# Editing a minibinder against a RimM N-terminal domain-containing protein

The target is a RimM N-terminal domain-containing protein from Bacteroidota.

Target sequence: MPELTVCGVVVKSHGLKGQVIIHFYQLIQQPRFLTIALADGNSVPYRITLFKPHQKEWLVAFEGLNTVTDVGILIKRNVLIDPQFLKPTNAVSRIGYQCFDKTYGFFGIVSKEIKNQNAQWFEIEPGNRIIPQIQDWIKSIDASAKTIHFELPEGILNL

Starting binder, 69 residues: QRLTAGHKEYLRETLRFHRLTNNFTEEQKRALAEQLARIDPSARDRIFDAVFNGEDLDALERAIEEAPQ

Computed backbone of the complex, before any changes:
Amino acid sequence: MPELTVCGVVVKSHGLKGQVIIHFYQLIQQPRFLTIALADGNSVPYRITLFKPHQKEWLVAFEGLNTVTDVGILIKRNVLIDPQFLKPTNAVSRIGYQCFDKTYGFFGIVSKEIKNQNAQWFEIEPGNRIIPQIQDWIKSIDASAKTIHFELPEGILNL
Amino acid sequence: QRLTAGHKEYLRETLRFHRLTNNFTEEQKRALAEQLARIDPSARDRIFDAVFNGEDLDALERAIEEAPQ
Repeated sequence: MPELTVCGVVVKSHGLKGQVIIHFYQLIQQPRFLTIALADGNSVPYRITLFKPHQKEWLVAFEGLNTVTDVGILIKRNVLIDPQFLKPTNAVSRIGYQCFDKTYGFFGIVSKEIKNQNAQWFEIEPGNRIIPQIQDWIKSIDASAKTIHFELPEGILNL
Repeated sequence: QRLTAGHKEYLRETLRFHRLTNNFTEEQKRALAEQLARIDPSARDRIFDAVFNGEDLDALERAIEEAPQ
């Protein structure tokens, strides 16, 4: 069995249909299951059926847990995850990189990077352009030249 | 309003990022809302409210998916 690590805590129930609020201590990639360390000493995997942001935390529901009573045993318990789903801290900044598109050519300079759980994006000046960091759209990143070469969907730079 | 597949993908991913993080400036929210309002001009006020308040975004995601190409 893979060795699991603590990644968060179940804060409280939410609503009447077995949803819970989870606070995660760091960014994760959404797995199919989250494991909860129960009071009896067992760690039980639950399949995720709902996983979305809720204020500064996360709203989560699990297969088979459909009522407030069903999730009561989860409250205030540690959430465990296979470490492969933890996102590493990214120390490399792309701010200041020149951005080129295969068809459009040069279109600006990265002014900001913003990260979330499974997506990152660039803000590019001029124009306050927002470009998601989609692997298929990024052709290369050259740290020496401080350039990013994209193949963006046709026409999005003319919006 | 017609969208290319690439425009749909851009709008879908940008709206998803807004939904997941709520980390856009007011200027960026306005730009997103303007682009979405081109899909359904009759719903402009509702679209702006949804984008700025961060509520009812599921309906906007569905509208992007259903928009004609």

All structures and changes in binding described here are predictions, not measurements.

## Candidate 1: E27→H

The starting binder is the first template, meaning the best design so far. Is E27→H, in its second helix, predicted to compromise recognition of the target?

Result: Yes, predicted recognition is compromised. Neither design can be placed reliably on the target, so contacts cannot explain the difference. The template stays.

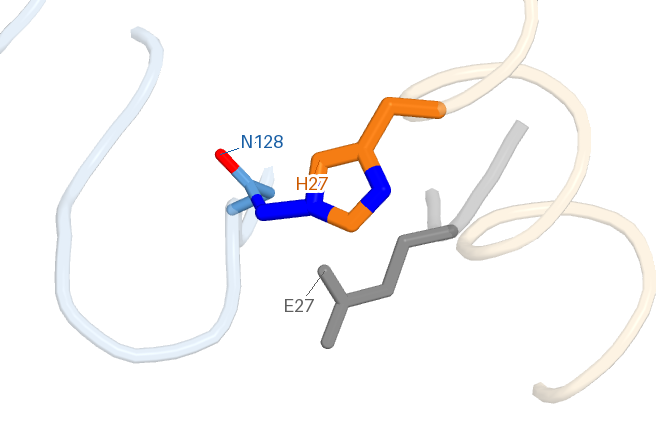
E27→H near target N128, with the old side chain gray, the new one orange and target residues blue. Only one of the repeated predictions is pictured each time, with dashes for its possible hydrogen bonds; only those that persist from model to model count as bonds in the text.

## Candidate 2: F17→L + A59→F

Is the F17→L + A59→F variant predicted to strengthen or weaken binding?

Result: It is predicted to strengthen it greatly, and becomes the template. The binder now has a credible pose, with L17 in helix 1 resting against target A119, W121 and P132. F59, in helix 4, makes no lasting contact. Leucine may fit this nonpolar patch better than the bulkier phenylalanine, but the edits are not tested separately.

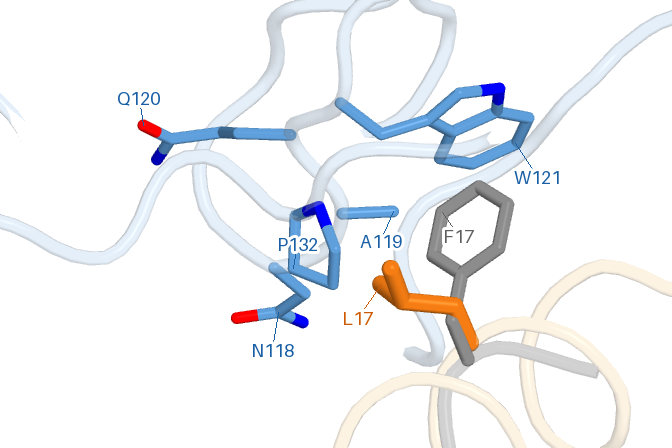
F17→L with target A119, W121 and P132, the old binder overlaid on the new pose.

## Candidate 3: T21→S + Q28→E

What is T21→S + Q28→E expected to do to the interaction?

Result: It loosens the predicted interaction considerably and is dropped. Serine at 21, in helix 1, still touches target W121. In helix 2, Q28 hydrogen-bonds to target E123 and N128; E28 instead forms a salt bridge with target K112 but lies near the like-charged E123. The pose shifts, and binder N23 and T25 lose contacts. Repulsion may outweigh the salt bridge, though the loss of threonine's methyl group could also matter.

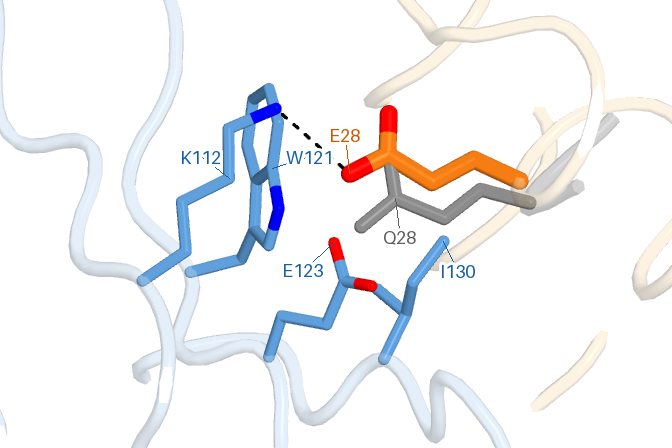
Q28→E with target K112, W121, E123 and I130, the old binder overlaid on the new pose.

## Candidate 4: E13→Q

How would you characterise the predicted binding outcome of E13→Q?

Result: Predicted binding is impaired, and the template stays. Both side chains lie against target P132 and I134 from helix 1. Elsewhere, binder L20 gains contact with target P53 and A119, while binder E9 leaves W137 and N23 leaves W121. The local contacts offer no clear cause.

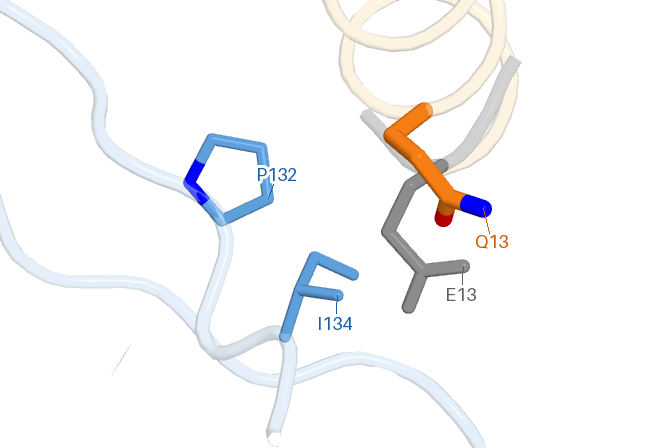
E13→Q beside target P132 and I134.

## Candidate 5: L17→A

Does L17→A compromise recognition in the model?

Result: Yes, severely, so L17 stays. Alanine loses leucine's contacts with target A119, W121 and P132, and the binder adopts a different pose. This suggests that L17 is a hydrophobic anchor that a methyl group is too short to replace.

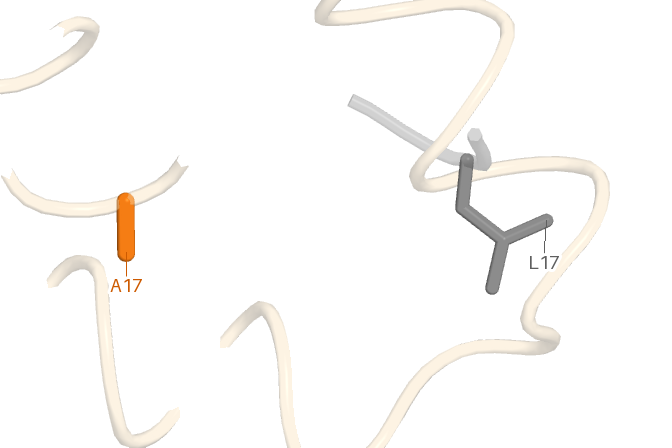
L17→A, the old binder overlaid on the new pose, with no target residue near enough to draw.

## Candidate 6: H7→Q

Is the H7→Q variant predicted to bind more strongly or more weakly?

Result: More strongly, by prediction, and it becomes the template. Early in helix 1, H7 hydrogen-bonds to the backbone of target E154. Q7 bonds to the G155 backbone instead, keeps contact with G155 and I156, and adds L159. Binder T4 takes over the E154 bond and L11 reaches L159, although N23 leaves W121. A flexible side chain may let the helix settle better against this end of the target.

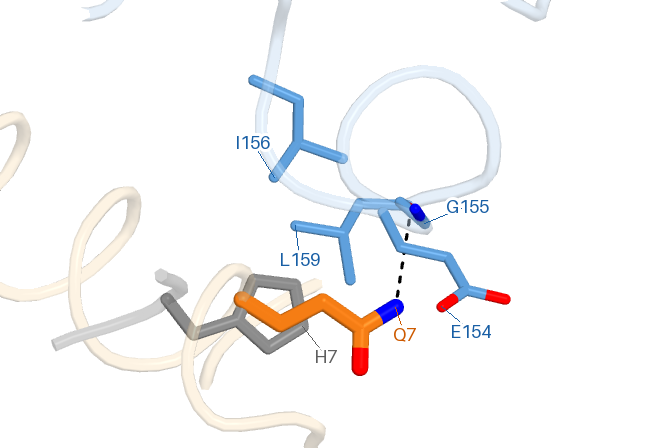
H7→Q with target E154, G155, I156 and L159.

## Candidate 7: N23→L

What does N23→L do to the modelled interaction?

Result: It tightens the modelled interaction and is carried forward. In the loop after helix 1, N23 only grazes target I114 and W121, whereas L23 nestles against target L27 and W121. A nonpolar side chain plausibly suits these hydrophobic neighbours better than an amide.

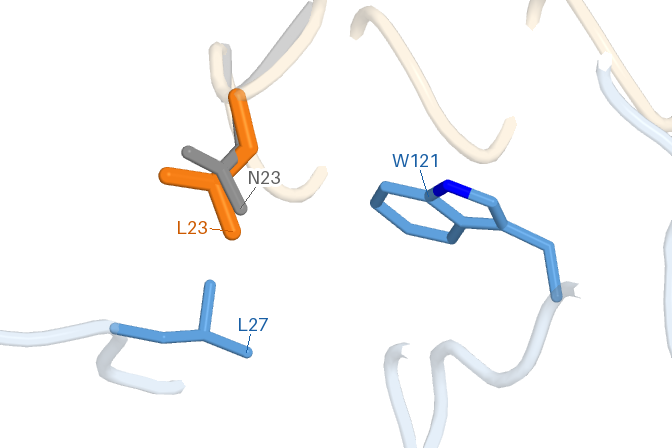
N23→L with target L27 and W121, the old binder overlaid on the new pose.

## Candidate 8: L23→N + E26→R + F52→M + D56→G

How does predicted binding respond to L23→N + E26→R + F52→M + D56→G?

Result: Predicted binding is essentially unchanged, and the template stays. The restored N23 touches target W121, but both it and binder T21 lose target L27. Binder positions 26 (helix 2), 52 (helix 3) and 56 (a loop) make no sustained contact before or after. Leucine's advantage at 23 may depend on context or be offset by the other edits; the contacts do not say which.

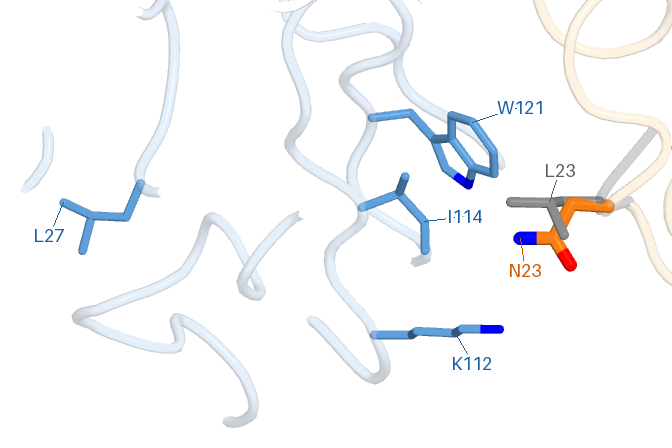
L23→N with target L27, K112, I114 and W121.

## Candidate 9: D56→G

Is D56→G alone expected to compromise recognition?

Result: No, predicted recognition is about the same, and D56 stays. Neither residue engages the target from this loop, which probably explains why removing the charged side chain matters so little.

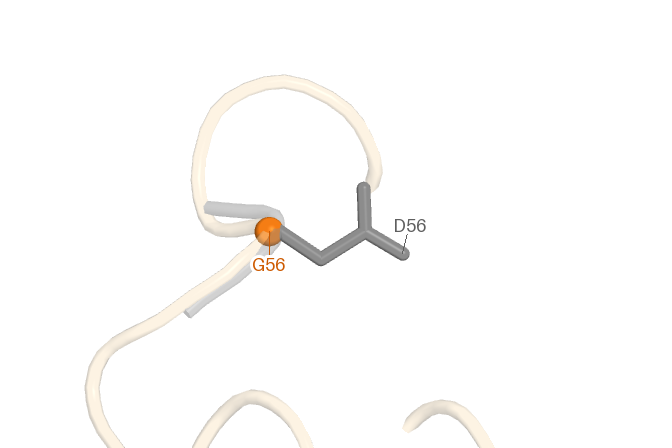
D56→G, the old binder overlaid on the new pose, with no target residue within drawing range.

## Candidate 10: Y10→M

Should the Y10→M variant strengthen or weaken predicted binding?

Result: It is predicted to weaken it sharply and is discarded. From helix 1, Y10 hydrogen-bonds to the backbone of target I130 and sits among P132, W137, I156 and L159. With methionine, no reliable pose remains. Methionine is hydrophobic but has neither a broad ring nor a side-chain hydrogen-bond donor, and this site may need both.

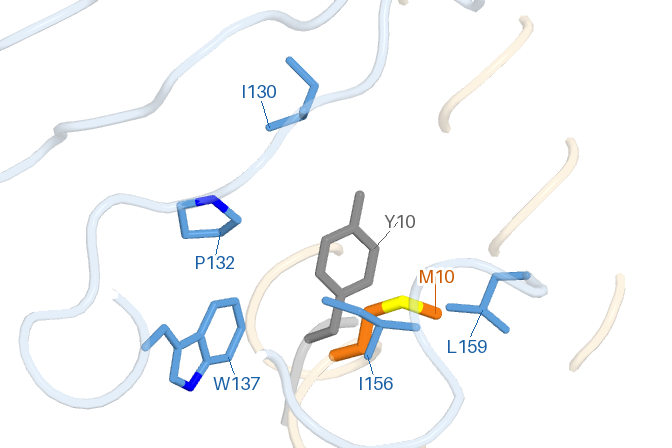
Y10→M with target I130, P132, W137, I156 and L159, the variant overlaid on the earlier pose.

## Candidate 11: G6→K + T14→L + L17→I + N22→P

What is G6→K + T14→L + L17→I + N22→P predicted to do to the interaction?

Result: It loosens the predicted interaction greatly, and the template stays. In helix 1, K6 reaches target P153 and L14 reaches I130, where the old residues hardly meet the target. However, I17 keeps only W121 and P132, losing A119. In the loop, P22 gives up N22's contacts with target P53 and W58 and its hydrogen bond to the Q55 backbone. Binder T4, E9 and T21 also lose contacts. A disturbed anchor and loop are plausible causes, but no single edit can be blamed.

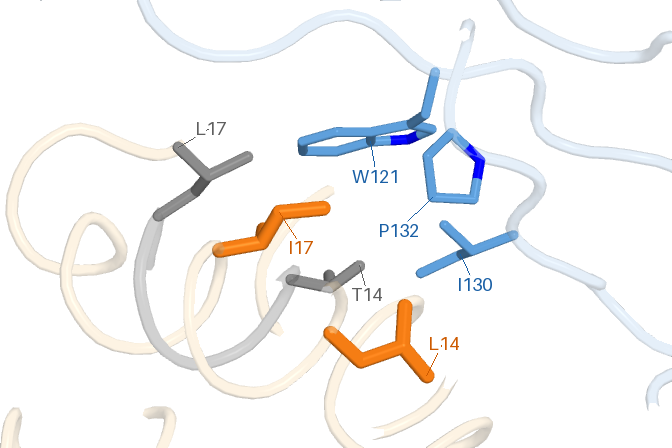
L17→I and T14→L with target W121, I130 and P132, the old binder overlaid on the new pose.

## Candidate 12: Q7→I

How would you describe the predicted effect of Q7→I on binding?

Result: Predicted binding barely changes, and Q7 stays. Isoleucine still touches target G155 and L159 but loses I156 and the G155 hydrogen bond, while binder T4 loses its bond to E154. Elsewhere, binder R19 meets target K52 and P53, and binder N53 forms a backbone hydrogen bond with target Q55. These gains may compensate, and glutamine's hydrogen bond appears dispensable.

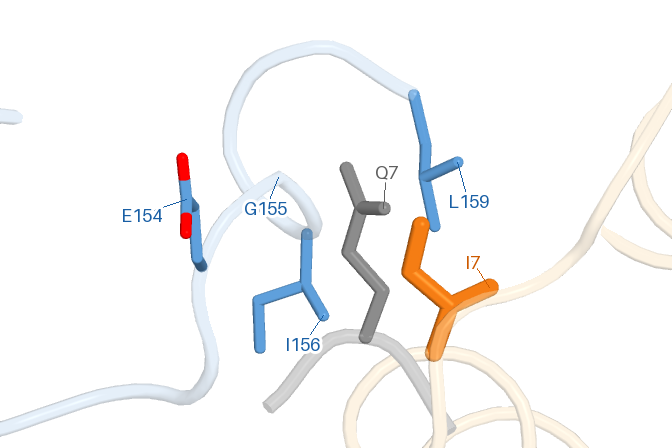
Q7→I with target E154, G155, I156 and L159.

## Candidate 13: L11→Y + E27→A

Is L11→Y + E27→A predicted to compromise recognition?

Result: Yes, predicted recognition suffers, and the template stays. In helix 1, Y11 touches target L159 just as leucine does. A27 loses glutamate's faint contact with target G127 and N128, and binder Q35 leaves L159. These small losses may add up, but they do not single out either edit.

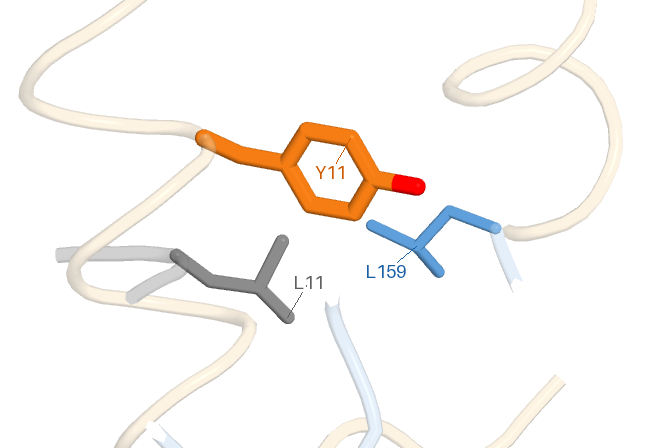
L11→Y beside target L159.

## Candidate 14: L11→Y + T14→V + E27→A + Q28→A

Is the L11→Y + T14→V + E27→A + Q28→A variant expected to strengthen or weaken binding?

Result: It is predicted to strengthen it, and all four edits enter the template. Y11 still meets target L159. Where T14 only brushes target P132, the similarly shaped but nonpolar V14 rests against I130 and P132. A28 gives up glutamine's hydrogen bonds to target E123 and N128 and sits against E123 and I130, while A27 meets N128.

The pose shifts. Binder L23 and T25 form hydrogen bonds through their backbones to target K112 and E123 respectively, while T21 and L23 leave target L27. Comparison with candidate 13 credits T14→V + Q28→A as a pair. Valine may improve hydrophobic packing while alanine lets helix 2 and the loop before it settle closer.

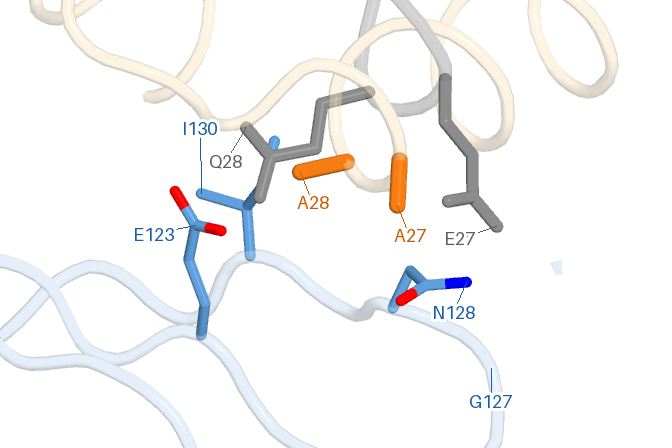
Q28→A and E27→A with target E123, G127, N128 and I130.

## Candidate 15: Y10→W

What does Y10→W do to the predicted interaction?

Result: Nothing notable; the predicted interaction holds, and Y10 stays. Tryptophan keeps the hydrogen bond to the target I130 backbone and the contacts with W137, I156 and L159, trading P132 for I130. Set beside methionine's outcome, this suggests a preference for an aromatic ring carrying a hydrogen-bond donor.

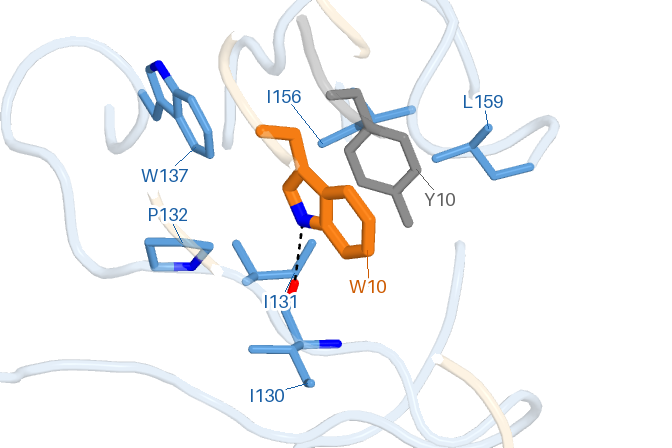
Y10→W with target I130, P132, W137, I156 and L159.

## Candidate 16: E13→R

How would you characterise the computed binding outcome of E13→R?

Result: Computed binding is about unchanged, and E13 stays. Arginine keeps target P132 and I134 and adds W137, while binder E9 loses W137 and R16 loses its hydrogen bond to the target N118 backbone. Since charge reversal is tolerated, a need for negative charge is unlikely to explain glutamine's earlier setback.

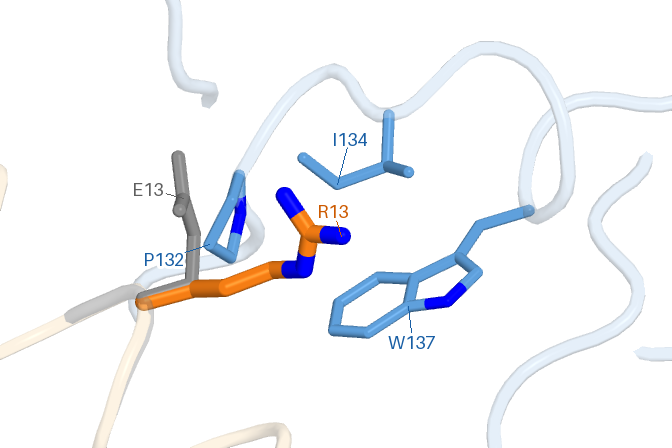
E13→R with target P132, I134 and W137, the old binder overlaid on the new pose.

## The final design

Candidate 14 is the best overall, with a confidently modelled interface and far better predicted binding than the start. It carries H7→Q + L11→Y + T14→V + F17→L + N23→L + E27→A + Q28→A + A59→F.

Final sequence: QRLTAGQKEYYREVLRLHRLTNLFTEAAKRALAEQLARIDPSARDRIFDAVFNGEDLDFLERAIEEAPQ

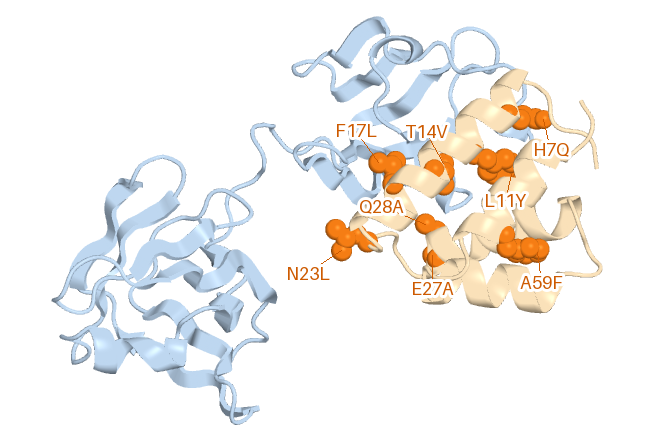
The final complex, with the target pale blue, the binder pale orange and the changed side chains as orange spheres.

## What this target wants

The predictions favor a helix laid along the target's hydrophobic surface and held by two anchors. Binder position 10 wants tyrosine or tryptophan, to bond to the target I130 backbone and sit against W137, I156 and L159. Position 17 wants leucine against target A119, W121 and P132.

Around these, the predictions favor glutamine or isoleucine at binder position 7 and, less certainly, leucine at 23. Valine at 14 and alanine at 28, both beside target I130, are favored together. Binder T21 and F24 cover target W121, and T25 bonds to target E123. Position 13 accepts glutamate or arginine.

The predictions argue against methionine at 10, alanine at 17 and glutamine at 13. An acid at 28, near target E123, and proline at 22 are also suspect, though each appears only alongside other edits.